# Fitting a minibinder to a DUF5331 protein

The surface we are looking at is mostly helical, a stretch of hydrophobic side chains with polar and charged groups around it. It belongs to a DUF5331 domain-containing protein from Cyanophyceae, and a 71-residue helical minibinder covers it.

Here is the target: MAAFEEFKGTLRNTWLEYVRNHRPWLEVYLKQRGFKTGDNGRRPDAGLILGVVTMAAPQLLDMLPTFFKLSQGNPDAIIDALDLNFDPFKELAKPVAQLPESSAPSEDKPVVESPHF

And here is the starting binder: NDFDEIVEYVKRQDNDEVLEFYIEIVEAFIKYYSKDAKDKDVSKEDKEHIKELKELLKKFLRIKKEREAKN

In silico complex, binder last:
């Protein structure tokens, strides 16, 4: 059991790190595009997710032809089988699940290099 | 069918970790499609695909059994 679960865990970490580093544009993108997830969230299309995670996972790149045969060409089936079909912003919020702003609408937090200045 | 090449690859690999990895992958796809099959929108083609995935899984489990019997 460990090899496949470990493989999926590596992909999940790669994906979440990408999302963390790309938050400013991905948040805007998902307001206009994206797919509903089972956790009542949104995610990018499966092609973006696969493109990102294959950059860090040569084993996934080698397996993609097989995955597409098993999924009848459906990349949504692939990311679900790999446990990547979730809202990444909901997952990232768990480590910093206190209010993104304080109860007061303070937007000048020094930790945020936000364009809302 | 399209899965024959996958089966032949797994047979040629003398590697139980590869076999187990493929079993888990096929099980994950069966789980995905079986969840959709409970929806009344599931096409006849999707139901046939689930059957084909289950047949592929049976072939992999047969290979696993045969390899265990040779130990």
């Amino acid at each position: 059991m460990a090899a496949f679960e470990e493989f999926k865990g590596t992909l999940r970490n790669t994906w979440l790190e990408y999302v963390r580093n790309h938050r400013p544009w991905l948040e805007v993108y998902l307001k206009q595009r994206g797919f509903k997830t089972g956790d009542n969230g949104r995610r990018p299309d499966a092609g973006l997710i696969l493109g990102v995670v294959t950059m860090a996972a040569p084993q996934l790149l080698d397996m993609l032809p097989t995955f597409f045969k098993l999924s009848q060409g459906n990349p949504d089936a692939i990311i679900d089988a790999l446990d990547l079909n979730f809202d990444p912003f909901k997952e990232l919020a768990k480590p910093v699940a206190q209010l993104p702003e304080s109860s007061a609408p303070s937007e000048d937090k020094p930790v945020v290099e936000s364009p809302h200045f | 069918n399209d899965f024959d090449e996958i089966v032949e690859y797994v047979k040629r690999q003398d590697n139980d970790e590869v076999l187990e990895f493929y079993i888990e992958i096929v099980e994950a796809f069966i789980k995905y499609y079986s969840k959709d099959a409970k929806d009344k929108d599931v096409s006849k083609e999707d139901k046939e695909h689930i059957k084909e995935l289950k047949e592929l899984l049976k072939k992999f489990l047969r290979i696993k059994k045969e390899r265990e019997a040779k130990n």

All the structures and effects on binding are computed, and none has been tested by experiment. Every mutation is in the binder, and each mutant is compared with the working design, the best one so far.

## Around the target's Thr66, Leu70 and Phe4

We begin in the binder's first helix, with isoleucine 6 to valine. On this prediction, binding would be about the same. Valine is one carbon shorter but still rests against the target's Thr66, so that carbon seems dispensable. We keep the starting design.

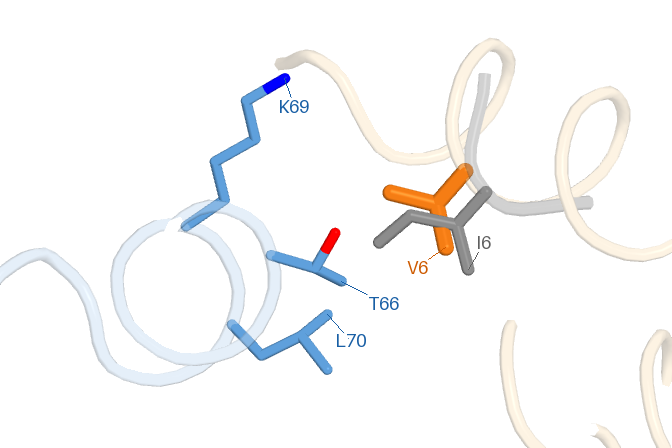
Isoleucine 6 to valine near the target's Thr66, Lys69 and Leu70, with the old side chain gray, the new one orange and target residues blue. Only one of the repeated predictions is pictured each time, with dashes for its possible hydrogen bonds; the text goes by what most predictions agree on, which may be fewer bonds.

Next is histidine 49 to leucine, in helix 3. By the model's reckoning, this mutant binds about as well as the working design. Histidine hydrogen-bonds to the target's Gln72 and Leu70 backbone, while leucine can only lean on Gln72. Those bonds may be worth little because water competes for them. The histidine stays.

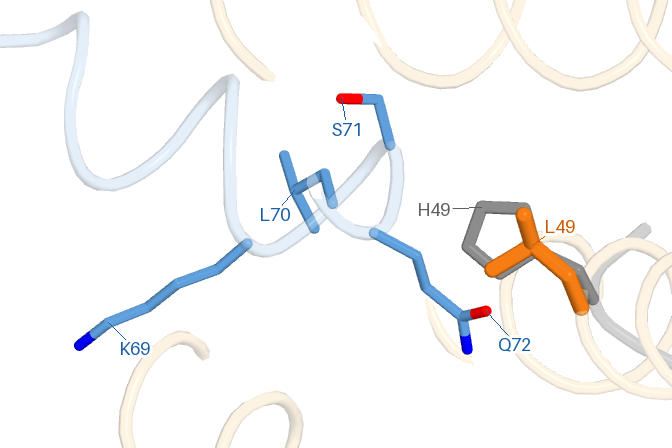
Histidine 49 to leucine, with the target's Lys69, Leu70, Ser71 and Gln72.

Now take phenylalanine 3 to serine, in helix 1. The model says the interface holds its strength. The ring's contact with the target's Leu70 disappears, but the binder's Ile6 now reaches that leucine, which may compensate. We stay with phenylalanine.

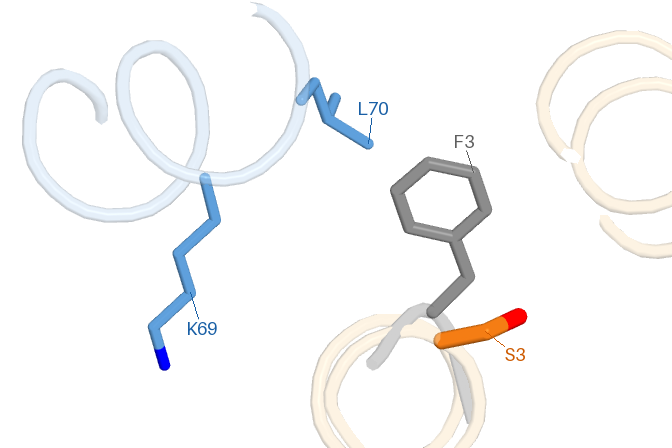
Phenylalanine 3 to serine beside the target's Lys69 and Leu70.

In helix 2 we have glutamate 24 to valine. This mutation is predicted to weaken binding. Both side chains touch the target's Met1 and Phe4, so the contacts don't explain the loss. Glutamate's charge or flexibility may suit the spot better, and we retain it.

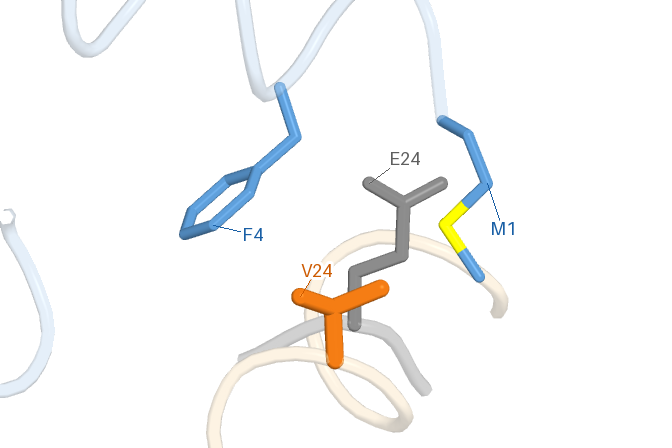
Glutamate 24 to valine against the target's Met1 and Phe4.

Then comes a pair, isoleucine 6 to asparagine and aspartate 46 to tryptophan. The model rates this mutant level with the working design. Asparagine trades packing for hydrogen bonds to the target's Thr66 and Lys69, while the binder's Glu5 loses its salt bridge to that lysine. In helix 3, the aspartate only grazes the target's Gln72, and tryptophan finds no lasting partner. Neither mutation is kept.

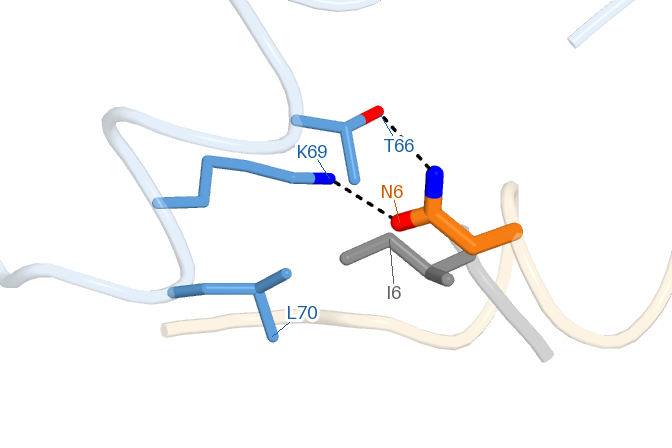
Isoleucine 6 to asparagine, with the target's Thr66, Lys69 and Leu70.

What about phenylalanine 3 to alanine, together with lysine 35 to glutamine? The modeled interface is about as strong as before. Again the binder's Ile6 picks up the target's Leu70 once the ring is gone. The lysine, in helix 2, only brushes the target's Asp80, so glutamine probably gives up little by making no stable contact. The working design is unchanged.

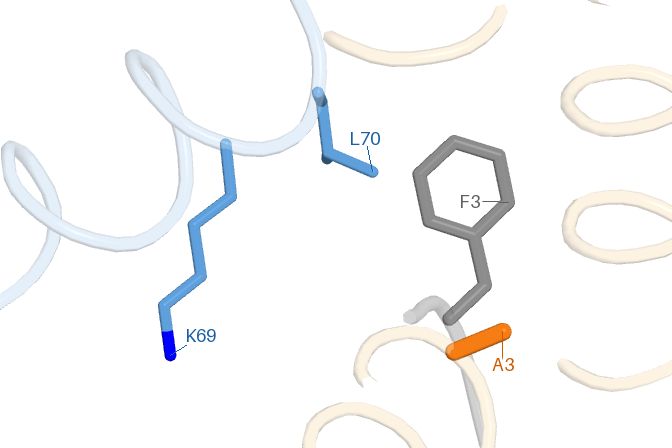
Phenylalanine 3 to alanine near the target's Lys69 and Leu70.

## Along the face of helix 2

Here we combine isoleucine 6 to lysine with phenylalanine 21 to histidine. On this prediction, binding would be weaker. Lysine keeps contact with the target's Thr66 and adds a hydrogen bond. Phenylalanine lies against the target's Ala3, Phe4 and Phe7, whereas histidine leaves Ala3 and touches Met63. A smaller, more polar ring may suit this oily patch poorly, or the new charge may be unwelcome near the target's Lys69. We can't separate the two, and both are dropped.

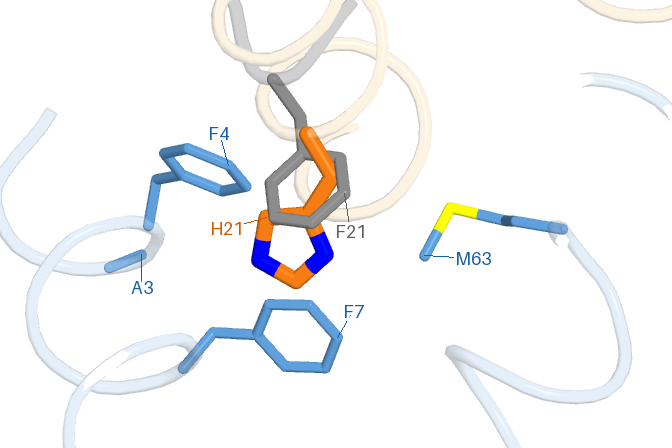
Phenylalanine 21 to histidine among the target's Ala3, Phe4, Phe7 and Met63.

The next mutant carries phenylalanine 3 to tyrosine and alanine 28 to methionine. The model reckons it a weaker binder than the working design. Tyrosine still meets the target's Leu70, and methionine, like alanine, meets its Ala81. Since binder position 3 tolerates other changes, crowding at 28 is a reasonable suspicion, though the contacts don't show it. We keep neither.

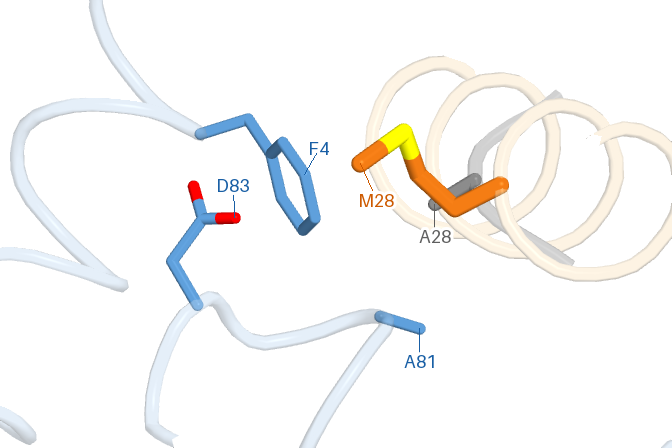
Alanine 28 to methionine, with the target's Phe4, Ala81 and Asp83.

Now consider glutamate 24 to tryptophan. The model says this weakens the interface. The large ring touches the target's Phe4 but not Met1, and neighboring packing shifts, with the binder's Ile25 losing Phe4. Valine is small and tryptophan is large, so the shared problem may be the loss of glutamate's charged, flexible chain. Glutamate stays.

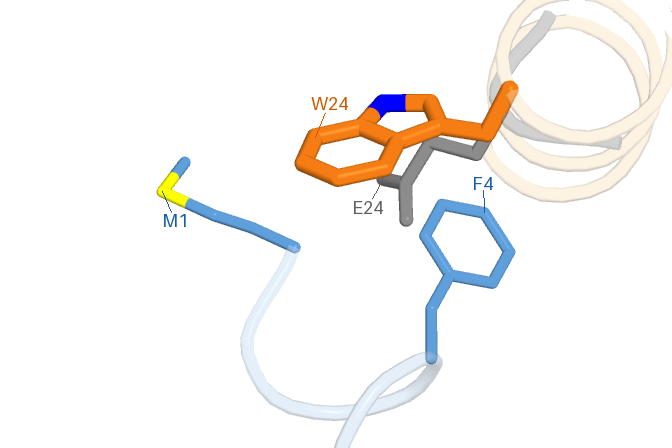
Glutamate 24 to tryptophan beside the target's Met1 and Phe4.

Further along the helix is tyrosine 32 to arginine. Predicted binding is essentially unchanged. Tyrosine lies on the target's Ala77 and Asp80, while arginine gives up Ala77 and forms a salt bridge with Asp80. That looks like an even trade, and we keep tyrosine.

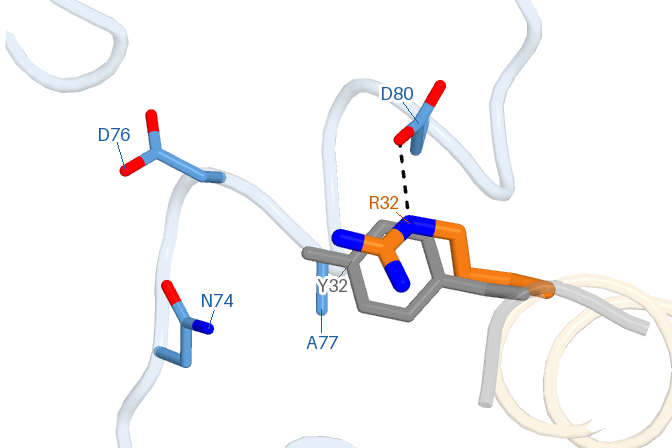
Tyrosine 32 to arginine, with the target's Asn74, Asp76, Ala77 and Asp80.

We then pair glutamate 24 to histidine with alanine 28 to valine. By the model's reckoning, this mutant binds more weakly than the working design. Histidine holds the target's Phe4 but loses Met1, and valine puts a branched side chain against the target's Ala81. The result fits the earlier losses involving these positions, without telling us which matters here. Both are set aside.

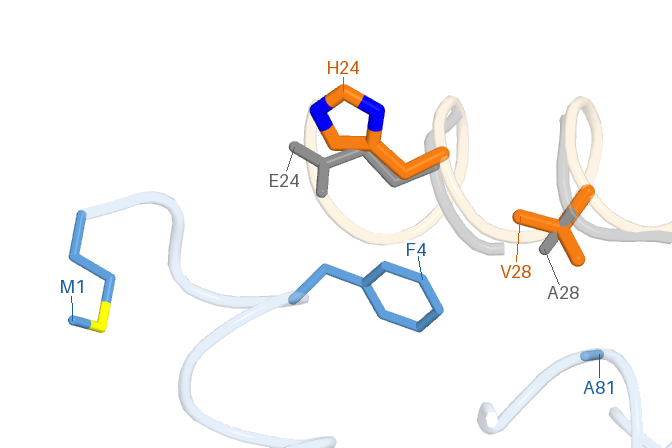
Glutamate 24 to histidine and alanine 28 to valine, with the target's Met1, Phe4 and Ala81.

In the middle of helix 2, we come to isoleucine 25 to methionine. The model says this strengthens the interface. Isoleucine touches the target's Phe4 and Phe67, and methionine keeps both while extending to Ala81 and Leu82. Its longer, unbranched chain presumably fills hydrophobic space that isoleucine leaves open. Elsewhere, the binder's Glu20 gains the target's Met1, and the salt bridge from binder Glu5 is lost. This mutant becomes the working design.

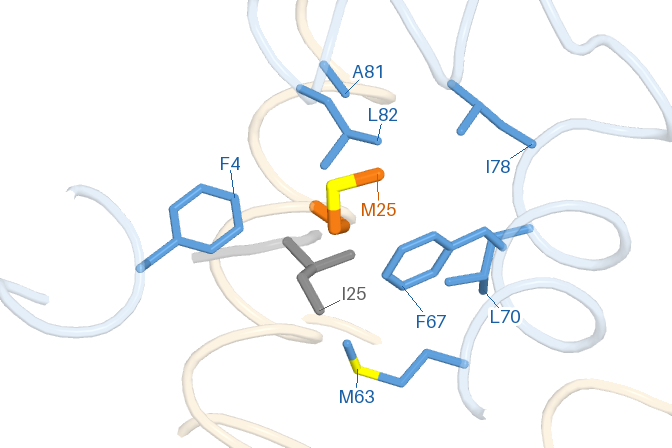
Isoleucine 25 to methionine among the target's Phe4, Met63, Phe67, Leu70, Ile78, Ala81 and Leu82.

On that background we make glutamate 20 to methionine and alanine 28 to valine. The prediction is weaker binding. The new methionine loses glutamate's contact with the target's Met1. Valine touches the target's Phe4 as well as Ala81, but the binder's Tyr22 comes away from the target's Thr66 and Phe67. Extra bulk at 28 could be shifting the helix, although that mutation is never tested alone. Neither goes forward.

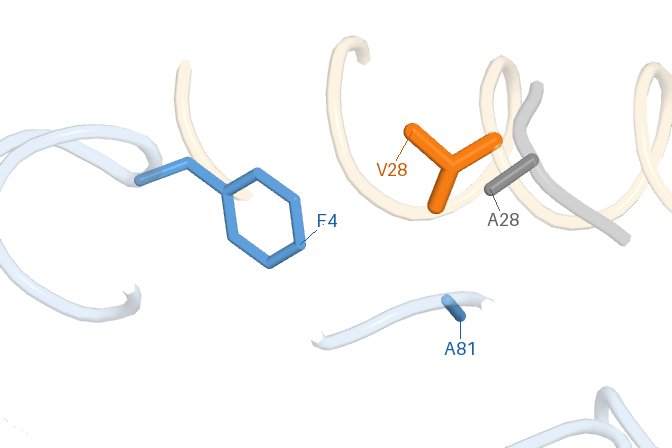
Alanine 28 to valine beside the target's Phe4 and Ala81.

Next are two neighbors, phenylalanine 21 to tyrosine and tyrosine 22 to aspartate. The model ranks this mutant as a weaker binder than the working design. The ring at 21 keeps all its partners. At 22, tyrosine covers the target's Met63, Thr66 and Phe67, which aspartate hardly reaches. Putting a short, charged group by that largely nonpolar surface is the likelier cost, though the added hydroxyl at 21 may contribute. Both original rings stay.

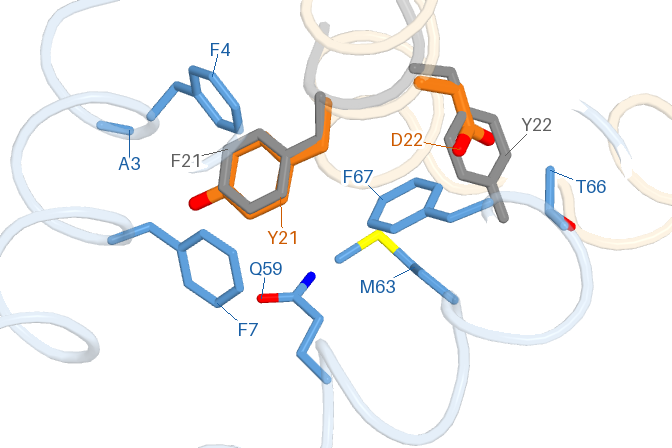
Phenylalanine 21 to tyrosine and tyrosine 22 to aspartate, with the target's Ala3, Phe4, Phe7, Gln59, Met63, Thr66 and Phe67.

## The rim of the interface

Now we take isoleucine 6 to valine with histidine 49 to asparagine. The model says the interface stays about as strong. Valine keeps the target's Thr66 and swaps Leu70 for Lys69. Asparagine preserves the hydrogen bond to the target's Gln72 but loses the one to the Leu70 backbone. Both positions again seem forgiving, and the working design stands.

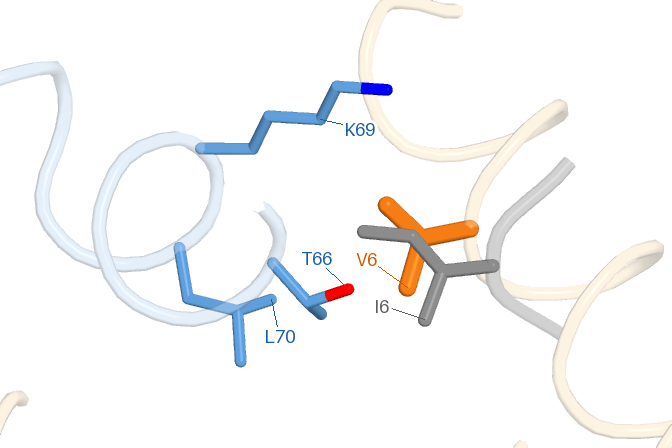
Isoleucine 6 to valine near the target's Thr66, Lys69 and Leu70.

Toward opposite ends of helix 2 are valine 18 to lysine and tyrosine 33 to phenylalanine. On this prediction, the pair would make binding stronger. Valine scarcely reaches the target's Gln59, whereas lysine has the length and charge to form a salt bridge with its Asp62. Phenylalanine gives up tyrosine's hydrogen bond to the target's Ser71 backbone, but nestles against Ser71, Asn74 and Ala77. Either the charge pairing or the ring's fit could account for the gain. Both mutations join the working design.

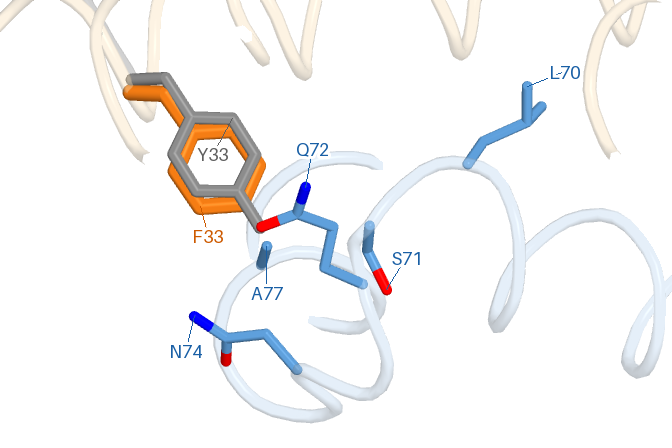
Tyrosine 33 to phenylalanine, with the target's Leu70, Ser71, Gln72, Asn74 and Ala77.

Next door is tyrosine 32 to phenylalanine. By the model's reckoning, this mutant is about as good a binder as the working design. The ring stays on the target's Ala77 and Asp80 and also touches Asp76, so the hydroxyl appears to matter little. We keep tyrosine.

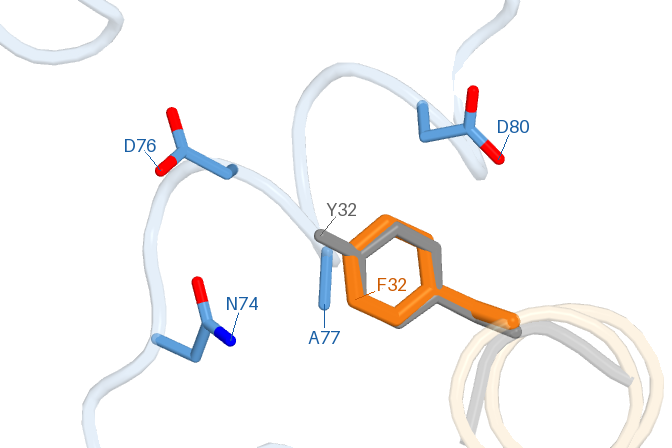
Tyrosine 32 to phenylalanine beside the target's Asn74, Asp76, Ala77 and Asp80.

## The interface as a whole

The best design carries three mutations: valine 18 to lysine, isoleucine 25 to methionine and tyrosine 33 to phenylalanine. It is predicted to bind far better than the starting design, and the model is confident about its interface.

Here is its sequence: NDFDEIVEYVKRQDNDEKLEFYIEMVEAFIKYFSKDAKDKDVSKEDKEHIKELKELLKKFLRIKKEREAKN

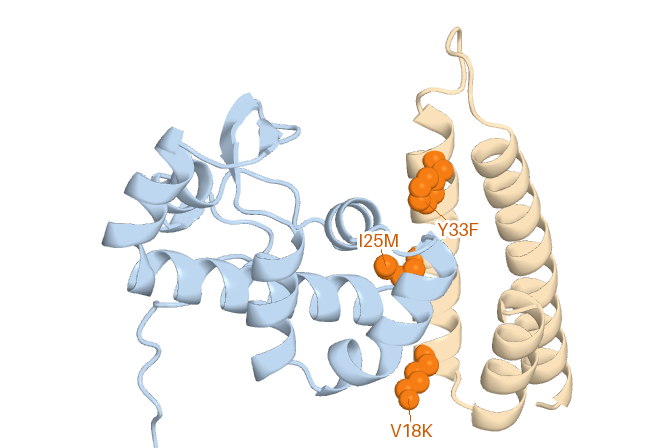
The final complex, with the target pale blue, the binder pale orange and the side chains that differ from the start as orange spheres.

So what does this target want? The predictions favor a hydrophobic face on the binder's helix 2. At its center, position 25 does best with a long, flexible methionine, reaching the target's Phe4, Phe67, Ile78, Ala81 and Leu82. Around it, binder Phe21 covers the target's Phe4 and Phe7, and binder Tyr22 covers its Met63, Thr66 and Phe67. Binder Phe29, never varied, spans the target's Leu70, Ile78 and Ala81. At the ends, the model favors the combination of binder Lys18, facing the target's Asp62, and binder Phe33, by its Ser71.

Binder positions 3, 6, 32 and 49 accept several kinds of side chain, with no predicted gain from the alternatives tried. The predictions argue against replacing the binder's Glu24. On the less direct evidence of paired mutations, they also favor keeping position 28 as small as alanine, and avoiding more polar or charged replacements for the rings at 21 and 22.